The starting design was an 86-residue helical minibinder that lay against a largely hydrophobic face of its target, a bacterial restriction endonuclease subunit S (possibly a single domain of it). All structures and binding effects described here were predicted from computer-generated interfaces, not measured.

Target sequence: MLRLKDICQLTDGEKRNGKGICLDAKFLRGKSSETIIEKGRFVYAGDNIILVDGENSGEVFSIPQDGYMGSTFKQLWLSSVMWKPYILAFILFYKEALRNSKRGAAIPHLNKDLFYKLPIGIPPLSEQQRITCQINNLFQLIK

Starting binder: DKLYQLRNKMIKLVGAFKNGDYDLEETGKQLKEIMKEAEKYIKDPKLRNAYLLILFALIFLAISGAYSKEDFEELIEEAKEILKEV

A model of the two together, with the target as the first chain:
């Protein structure tokens, strides 16, 4: 039985100097215009990042363009042995449950140690596709 | 005692879904109820978070359909062990 730690990691991106776009949550949701900053933790288009602080902890973003990720994120490295939408559906599935259960005054935070220990299977690709579809349907039912 | 009852509800839900006793709609309904009970009865946010993460991981694995009865029982025991760490 694999654990999430075997197929994914939360990392800090590449420390870099130079001009780059700030990829904070407001920008990634389309709620702010571009901001250029001069240094930070760099990520590339196609990478994934996950919110680890705030009301929406556990939300995953696919990076649309190179730039510096905001301080409330970690880079989400995913093993190439998995079909990416399958892993993301799994992570998004538990994120929705966590967000719903944390309604209240306290600021939610991703439990990284527990996240890494979660069991996950590696079925054939056709099964990964089927499972992803069922998970997405279940998300619609529990909204 | 409420925590034990909630844990048993989680195990029952996962089993019912895996066995085909619940369709996806009933699974979603029961999942929402367990989420509400967890928020009501588990005050420690870290413990509540652990319970919900384990529940959703078990449902995800049950949807996979790839595991035998023995594998599923092993996954349930692993989930119980993970819950003890919180």
């Amino acid at each position: 039985m694999l654990r999430l730690k075997d197929i994914c990691q939360l990392t800090d991106g590449e420390k870099r100097n130079g001009k780059g776009i700030c990829l904070d949550a407001k920008f990634l949701r389309g709620k702010s215009s571009e901001t250029i900053i001069e240094k930070g933790r760099f990520v590339y288009a196609g990478d994934n990042i996950i919110l680890v602080d705030g009301e929406n902890s556990g939300e995953v973003f696919s990076i649309p363009q190179d730039g510096y990720m905001g301080s409330t994120f970690k880079q989400l490295w995913l093993s190439s042995v998995m079909w990416k939408p399958y892993i993301l559906a799994f992570i998004l599935f538990y994120k929705e449950a966590l967000r719903n259960s944390k309604r209240g005054a306290a600021i939610p935070h991703l439990n990284k140690d527990l996240f890494y220990k979660l069991p996950i299977g590696i079925p054939p690709l056709s099964e990964q596709q089927r499972i992803t579809c069922q998970i997405n349907n279940l998300f619609q039912l529990i909204k | 005692d409420k925590l034990y009852q909630l844990r048993n509800k989680m195990i029952k839900l996962v089993g019912a879904f895996k066995n085909g006793d619940y369709d996806l709609e009933e699974t979603g309904k029961q999942l929402k109820e367990i989420m509400k009970e967890a928020e009501k009865y588990i005050k420690d946010p870290k413990l509540r978070n652990a319970y919900l993460l384990i529940l959703f991981a078990l449902i995800f694995l049950a949807i996979s359909g790839a595991y035998s009865k023995e594998d599923f029982e092993e996954l349930i025991e692993e989930a119980k062990e993970i819950l003890k760490e919180v």

The binder's third helix made most of the contacts. Its L53 and F56 rested around the target's F93, Y94 and A97, while its F60 sat among the target's Y86, F90, I120, I131 and I135. The second helix leaned on the target's C-terminal end, and the fourth reached the target's R3, L114 and P119. A script chose the mutations, and each round was built on and compared with the best design so far, the incumbent.

Round 1 combined E39W and R48K. E39 had only grazed the target's N100, S101 and R103, while R48 had rested on S101 and hydrogen-bonded to its backbone. What followed for predicted binding was severe impairment. The variant had no reliable pose from which to read contacts. Lysine may have lost the hydrogen bond, or tryptophan may have suited the polar edge poorly.

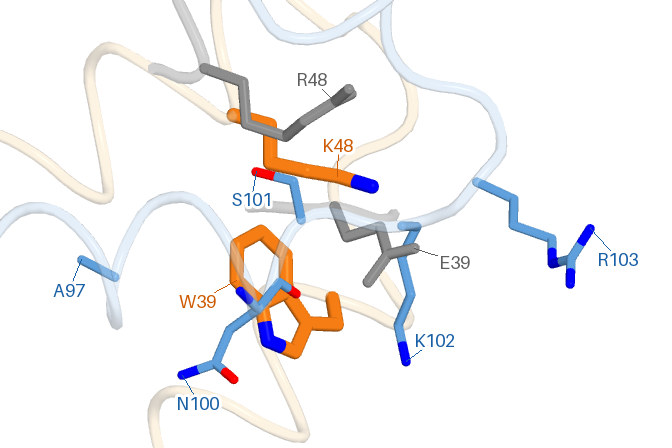
E39W and R48K near the target's N100, S101 and R103, with old side chains in gray, new ones in orange and target residues in blue. Dashes in these pictures mark polar contacts in a single prediction; the text goes by what most predictions agree on, which may be fewer bonds.

Round 2 made the single mutation K32F. The lysine had lain against the target's I142 and hydrogen-bonded to the backbone of K143. With K32F applied, modelled binding was greatly reduced, and the binder's placement became uncertain. Lysine offers a greasy stem and a polar tip, and a phenyl ring could presumably replace only the stem.

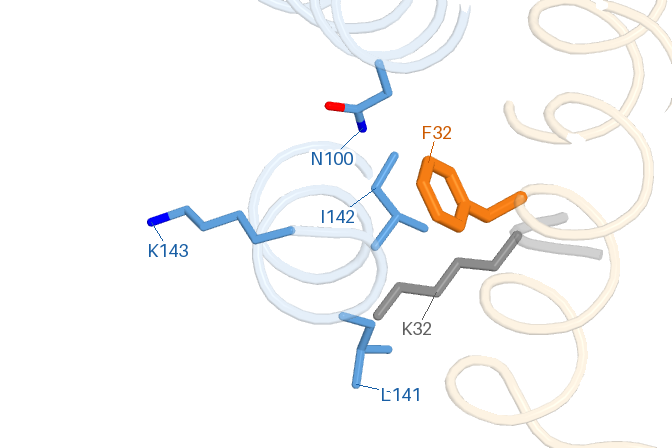
K32F, laid onto the earlier design's pose, near the target's L141, I142 and K143.

Round 3 brought G28Y, F56K and A57E. G28 had brushed the target's L138 and I142, F56 had packed against F93, A97 and I142, and A57 had skimmed L118 and P119. In the model, these mutations appeared to leave the binder far worse at binding, with no trustworthy pose. Burying charges against nonpolar surface is costly, and tyrosine needs far more room than glycine, so any of the three could have been responsible.

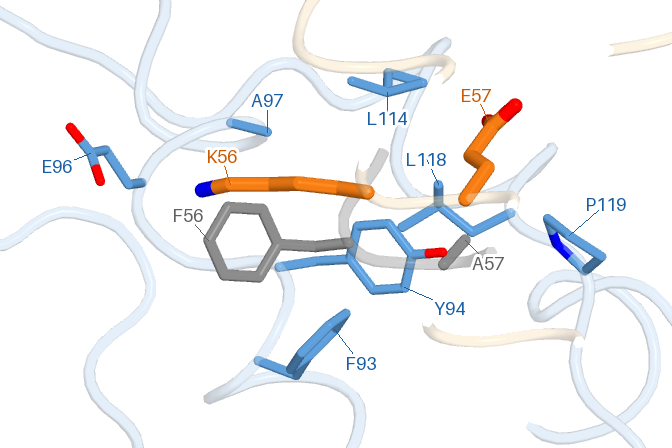
F56K and A57E with the target's F93, Y94, A97, L118 and P119.

In round 4 the binder was changed by E39H, I59L and L61A. E39 had been at the fringe of the target's N100, S101 and R103, I59 had touched F93, and L61 had covered P119. The predicted consequence was weaker binding, and the pose was unresolved. Shortening L61 may have uncovered the proline, though its effect could not be separated from the others.

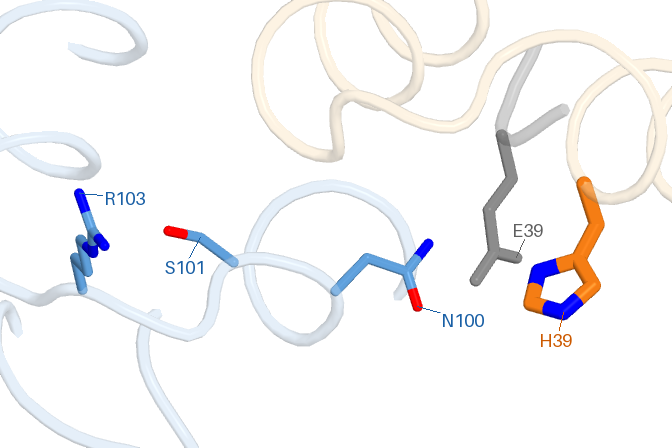
E39H beside the target's N100, S101 and R103.

Round 5 tested F60P, replacing the ring that sat among the target's Y86, F90, I120, I131 and I135. With proline there, binding was expected to be reduced. No dependable complex emerged. Proline would fill little of that pocket and, lacking a backbone amide hydrogen, would probably also disturb the binder's main contact helix.

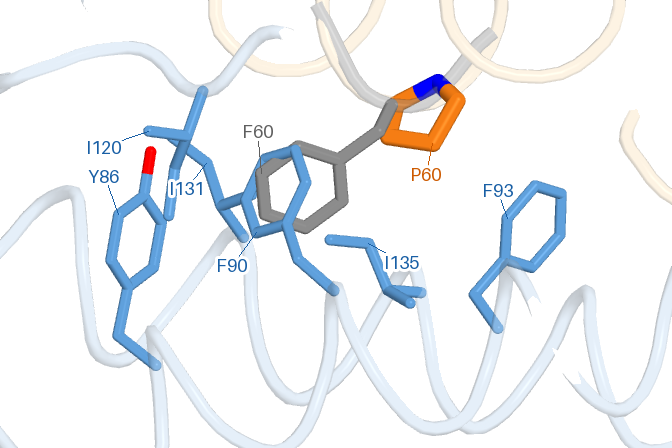
F60P among the target's Y86, F90, I120, I131 and I135.

Round 6 combined G28Q, L53K and S64A. G28 had lain lightly against the target's L138 and I142, L53 had packed on Y94 and L114, and S64 had just reached R130 and I131. The modelled binder came out much worse at binding and could not be placed with confidence. A lysine forced between hydrophobic residues was a plausible cause, but it was not tested alone.

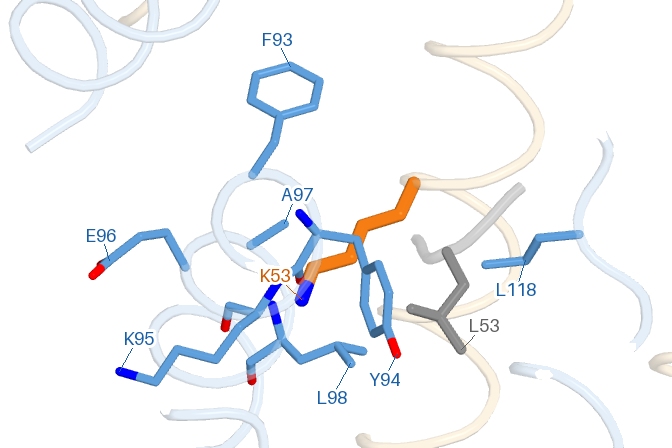
L53K, laid onto the earlier design's pose, near the target's F93, Y94, A97 and L98.

Round 7 changed the binder by N49Q and A66E. N49 had rested on the target's L98, while A66, in a loop, had no steady partner. What followed was a predicted enhancement of binding, and the variant became the incumbent. Q49 still touched L98, and E66 stayed clear of the target. Elsewhere, the binder's L53 picked up the target's A97, and I59 let go of F93. The longer glutamine may have let the helix settle differently, but the contacts did not show which mutation helped.

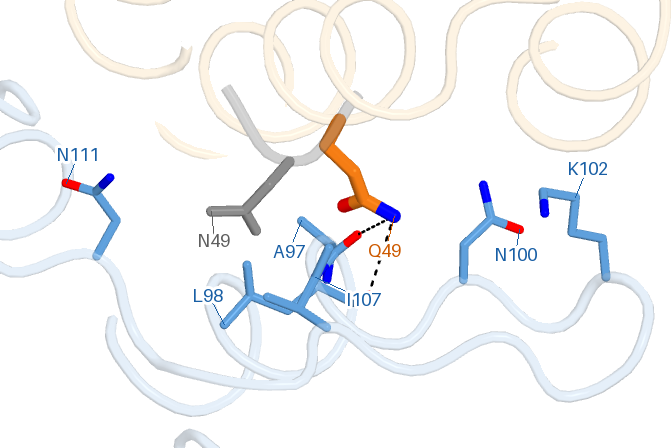
N49Q near the target's A97, L98, N100 and N111.

Round 8 tried F60R. In the new incumbent, F60 was enclosed by the target's Y86, A89, F90, I131 and I135. With F60R applied, computed binding fell sharply, and no convincing pose remained. Arginine is large, but its charged end needs water or polar partners, which this pocket probably could not supply.

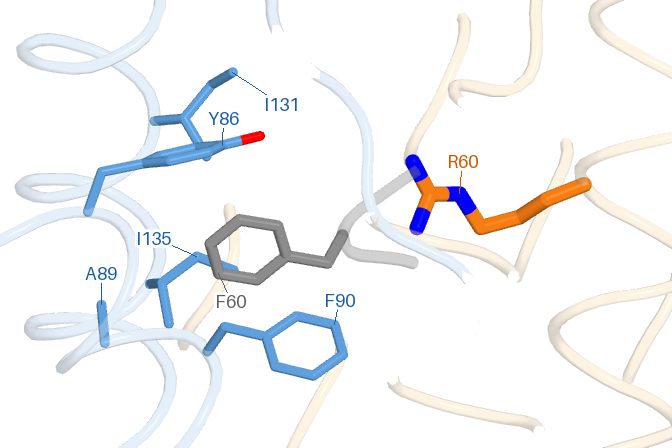
F60R, laid onto the earlier design's pose, among the target's Y86, A89, F90, I131 and I135.

Round 9 made I63R, at a position that had packed against the target's I131. In the model, this appeared to leave the binder far worse at binding, its position undetermined. The mutation probably sacrificed a hydrophobic contact while bringing positive charge close to the target's R130.

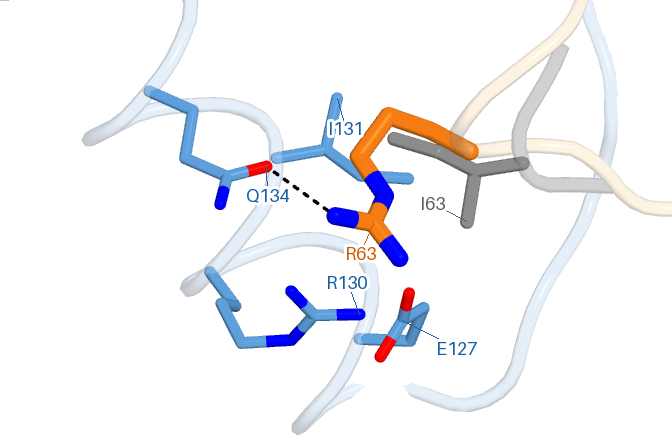
I63R with the target's E127, R130, I131 and Q134.

Round 10 introduced L83H, where the leucine had only brushed the target's N111 and L114. The predicted result was essentially no net effect, so the incumbent stayed. H83 made no lasting contact. The salt bridge to the target's R3 passed from the binder's E78 to E74, and the binder's A57 lost touch with the target's F90. This peripheral leucine apparently contributed little.

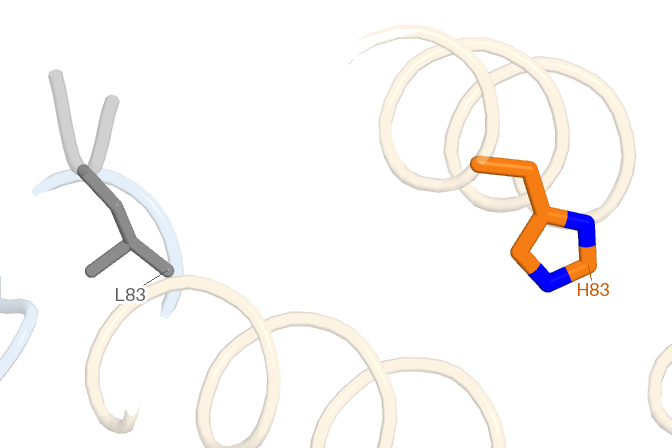
L83H, with the old binder laid onto the new pose and no target residue close enough to draw.

Round 11 paired F60Y with I63V. F60 had occupied the pocket of the target's Y86, A89, F90, I131 and I135, and I63 had shared I131 with it. With both applied, binding was predicted to be greatly reduced, and the pose was unreliable. Both are conservative substitutions, one adding a hydroxyl and the other removing a methyl group, and this round alone could not say which mattered.

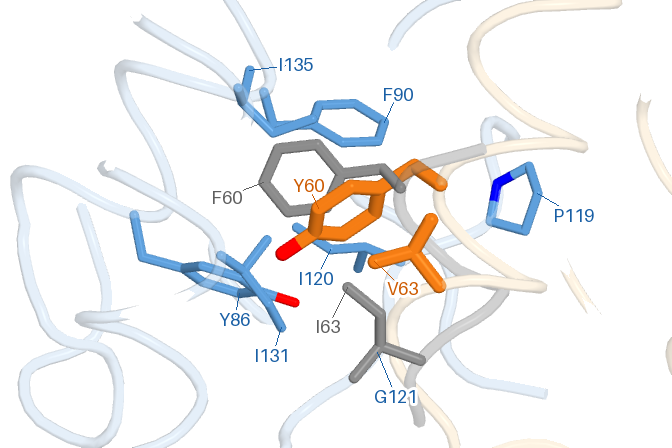
F60Y and I63V, laid onto the earlier design's pose, near the target's Y86, F90, I131 and I135.

Round 12 tested I63D, again replacing the isoleucine that lay on the target's I131. The binder appeared far worse at binding in the model, with no well-defined placement. Aspartate might have been expected to suit the target's nearby R130, but with both charges now faring badly, the position more likely needed a nonpolar side chain.

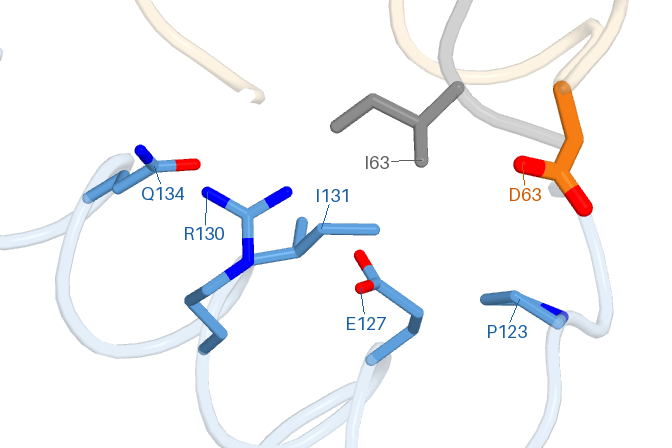
I63D near the target's E127, R130, I131 and Q134.

In round 13 the binder was changed by I63V alone, shortening the side chain that touched the target's I131. What followed was stronger predicted binding, and this variant became the incumbent. V63 kept the I131 contact, while the binder's Q49 gained the target's S101 and L24 lost N137. Valine preserved the branched, nonpolar character, and its smaller size may have eased the fit. The result also cast suspicion on F60Y, or on the pairing, in round 11.

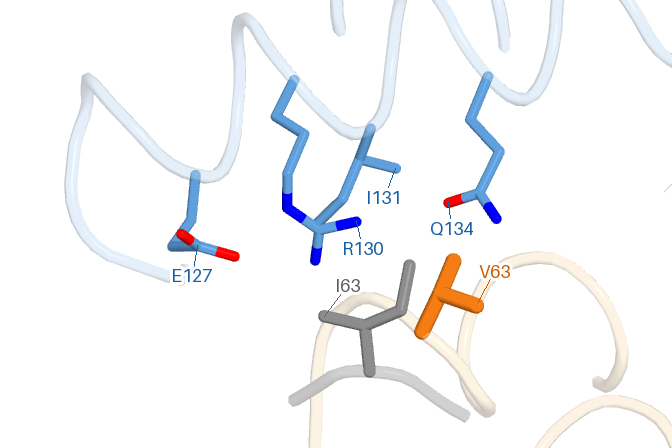
I63V beside the target's E127, R130, I131 and Q134.

Round 14 combined F17L and L31A. F17 had just touched the target's Q134, and L31 had packed against I142. With these applied, modelled binding was much reduced. L17 had no steady partner, and A31 hardly reached I142. The binder's S64 also lost the target's P123, although L52 gained A97 and V63 gained Q134. Shrinking both hydrophobic residues may have weakened the contact with the target's C-terminal helix, or the binder's own core.

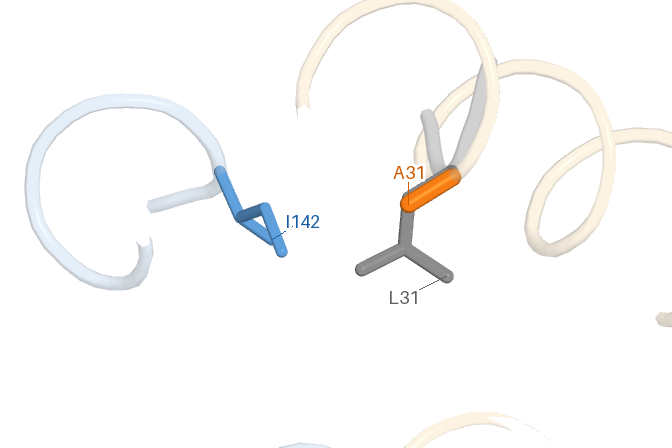
L31A next to the target's I142.

Round 15 brought I54L, L58H and E78P. I54 and L58 had made glancing contacts with the target's L118 and P119, respectively, and E78 had formed a salt bridge with R3. In the model, the binder came out far worse at binding, without a credible pose. Proline would remove the charge and could kink the fourth helix, while histidine might disturb the binder's packing, but neither was isolated.

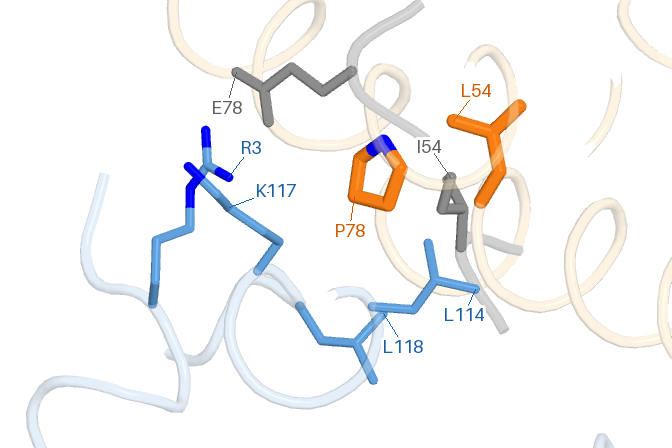
E78P and I54L, laid onto the earlier design's pose, near the target's R3, L114, K117 and L118.

Round 16 changed the binder by G28A, L53V and F56M. G28 had grazed the target's L138 and I142, L53 had touched Y94, A97 and L114, and F56 had lain across F93, E96, A97 and I142. The predicted effect was enhanced binding, making this the incumbent. A28 now packed on the target's L141, V53 on Y94, L114 and L118, and M56 on F93 and A97. The binder's F17 also settled onto the target's Q134, and Q49 onto L114. Unlike the earlier substitutions at these positions, all three were nonpolar and modest in size, which may have allowed a closer fit. Alanine also favors a helix more than glycine does. The credit belonged to the set as a whole.

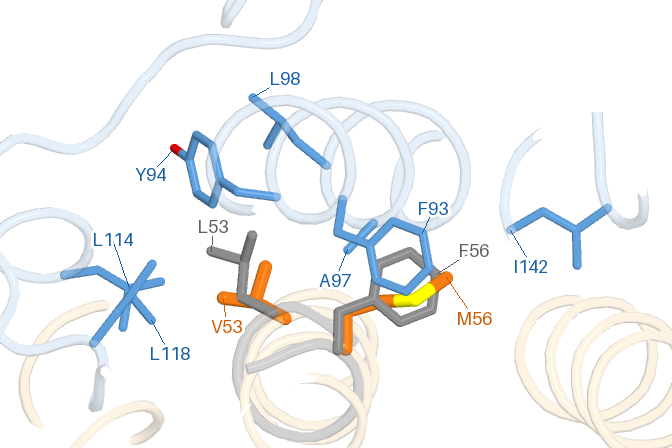
L53V and F56M against the target's F93, Y94, A97, L114 and L118.

Round 17 paired A57E with D71E. In the incumbent, A57 sat against the target's F90 and P119, and D71 touched M1. With the pair applied, binding was expected to be greatly reduced. E57 pressed against the target's F90, L118 and P119, while E71 lost M1. The binder's V63 gained contacts, but those of F17 with the target's Q134, Q49 with L114 and S64 with P123 disappeared. A carboxylate in these nonpolar surroundings would shed water without gaining a countercharge. That explanation also fitted round 3, although A57E was never tried alone.

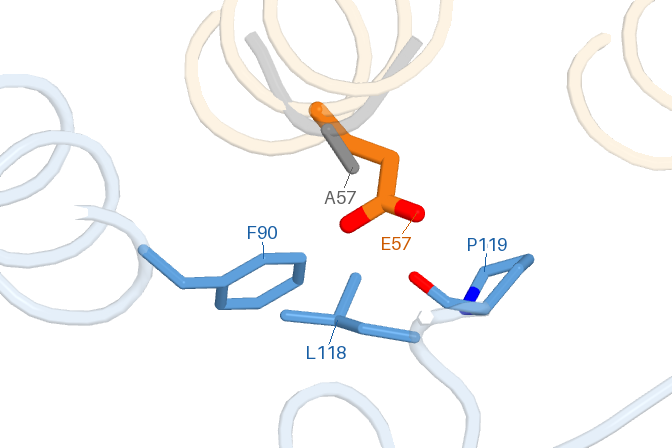
A57E against the target's F90, L118 and P119.

Round 18 tested F60Y by itself, in the pocket formed by the target's Y86, A89, F90, I131 and I135. In the model, it appeared to leave the binder worse at binding. Y60 stayed in the pocket and even hydrogen-bonded to the target's Y86 and the backbone of G121. However, the binder's F17 lost the target's Q134, M56 lost A97 and A57 lost F90, despite gains at L52 and V63. Accommodating the hydroxyl probably shifted the helix, and the new hydrogen bonds may not have repaid the cost of burying it.

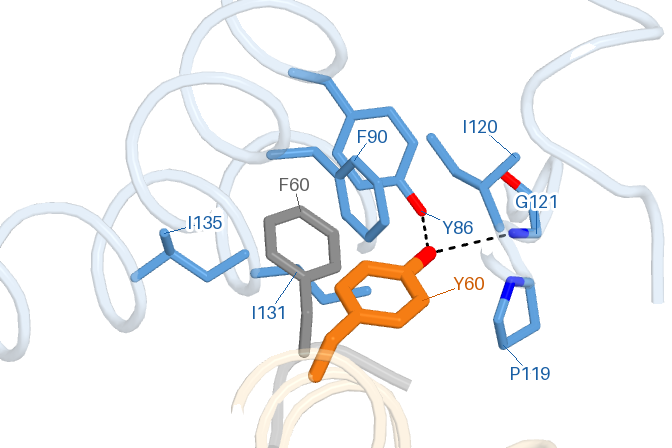
F60Y among the target's Y86, F90, I120, G121, I131 and I135.

Round 19 made R7Y, at a first-helix position with no steady target contact. What followed for predicted binding was a large impairment. Y7 did not engage the target either. The binder's E39, R48 and V63 formed new polar links to the target's R103 and R130, while F17, Q49 and M56 each lost packing. The contacts did not explain why so remote a mutation mattered, though an effect on the binder's own fold was possible.

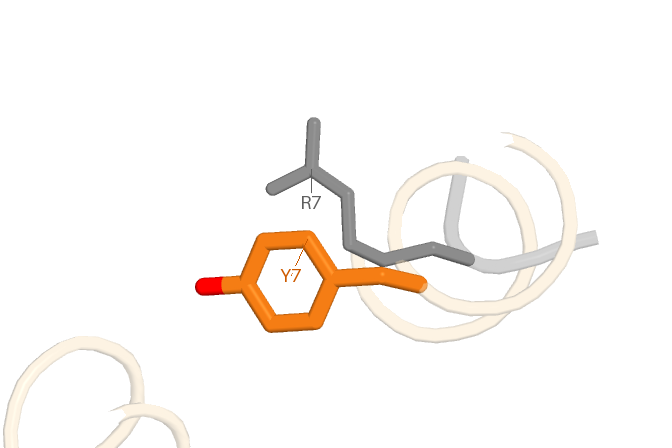
R7Y, with no target residue close enough to draw.

The best design overall was the incumbent from round 16, carrying G28A, N49Q, L53V, F56M, I63V and A66E. It was predicted to bind far better than the starting design, and its interface was modelled with confidence.

Final binder: DKLYQLRNKMIKLVGAFKNGDYDLEETAKQLKEIMKEAEKYIKDPKLRQAYLVILMALIFLAVSGEYSKEDFEELIEEAKEILKEV

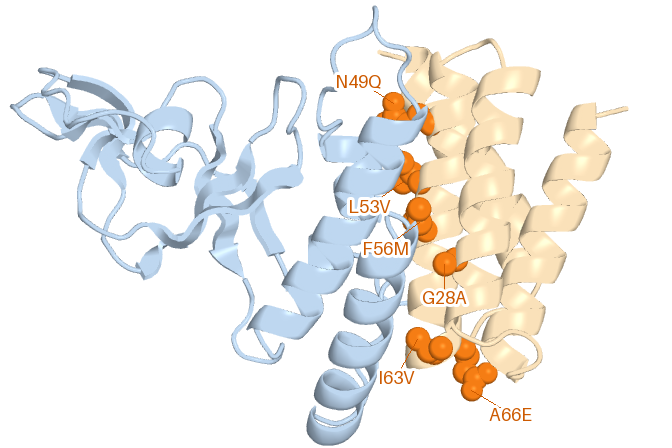
The whole final complex, with the target in pale blue, the binder in pale orange and side chains that differ from the start as orange spheres.

For this target, the predictions favored a nonpolar stripe along the binder's third helix. Its anchor was F60, in the pocket of the target's Y86, A89, F90, I131 and I135, where proline, arginine and even tyrosine fared worse. Around it, the favored side chains were modest and hydrophobic: V63 on the target's I131, A57 on F90 and P119, M56 on F93 and A97, and V53 on Y94, L114 and L118. On the second helix, the best design set a small A28 against the target's L141 and kept L31 against I142.

At the rim, the predictions favored keeping polar residues, with the binder's K32 beside the target's I142, R48 bonded to the backbone of S101, Q49 on L98, and E78 paired with R3 and K117. They disfavored charges at binder positions 53, 56, 57, 60 and 63, prolines within the contact helices, bulky residues at 28, and trimming L31 or L61 to alanine, although many of these were tested only in combination. Extra hydrogen bonds or salt bridges did not improve predicted binding when hydrophobic packing was lost along the way.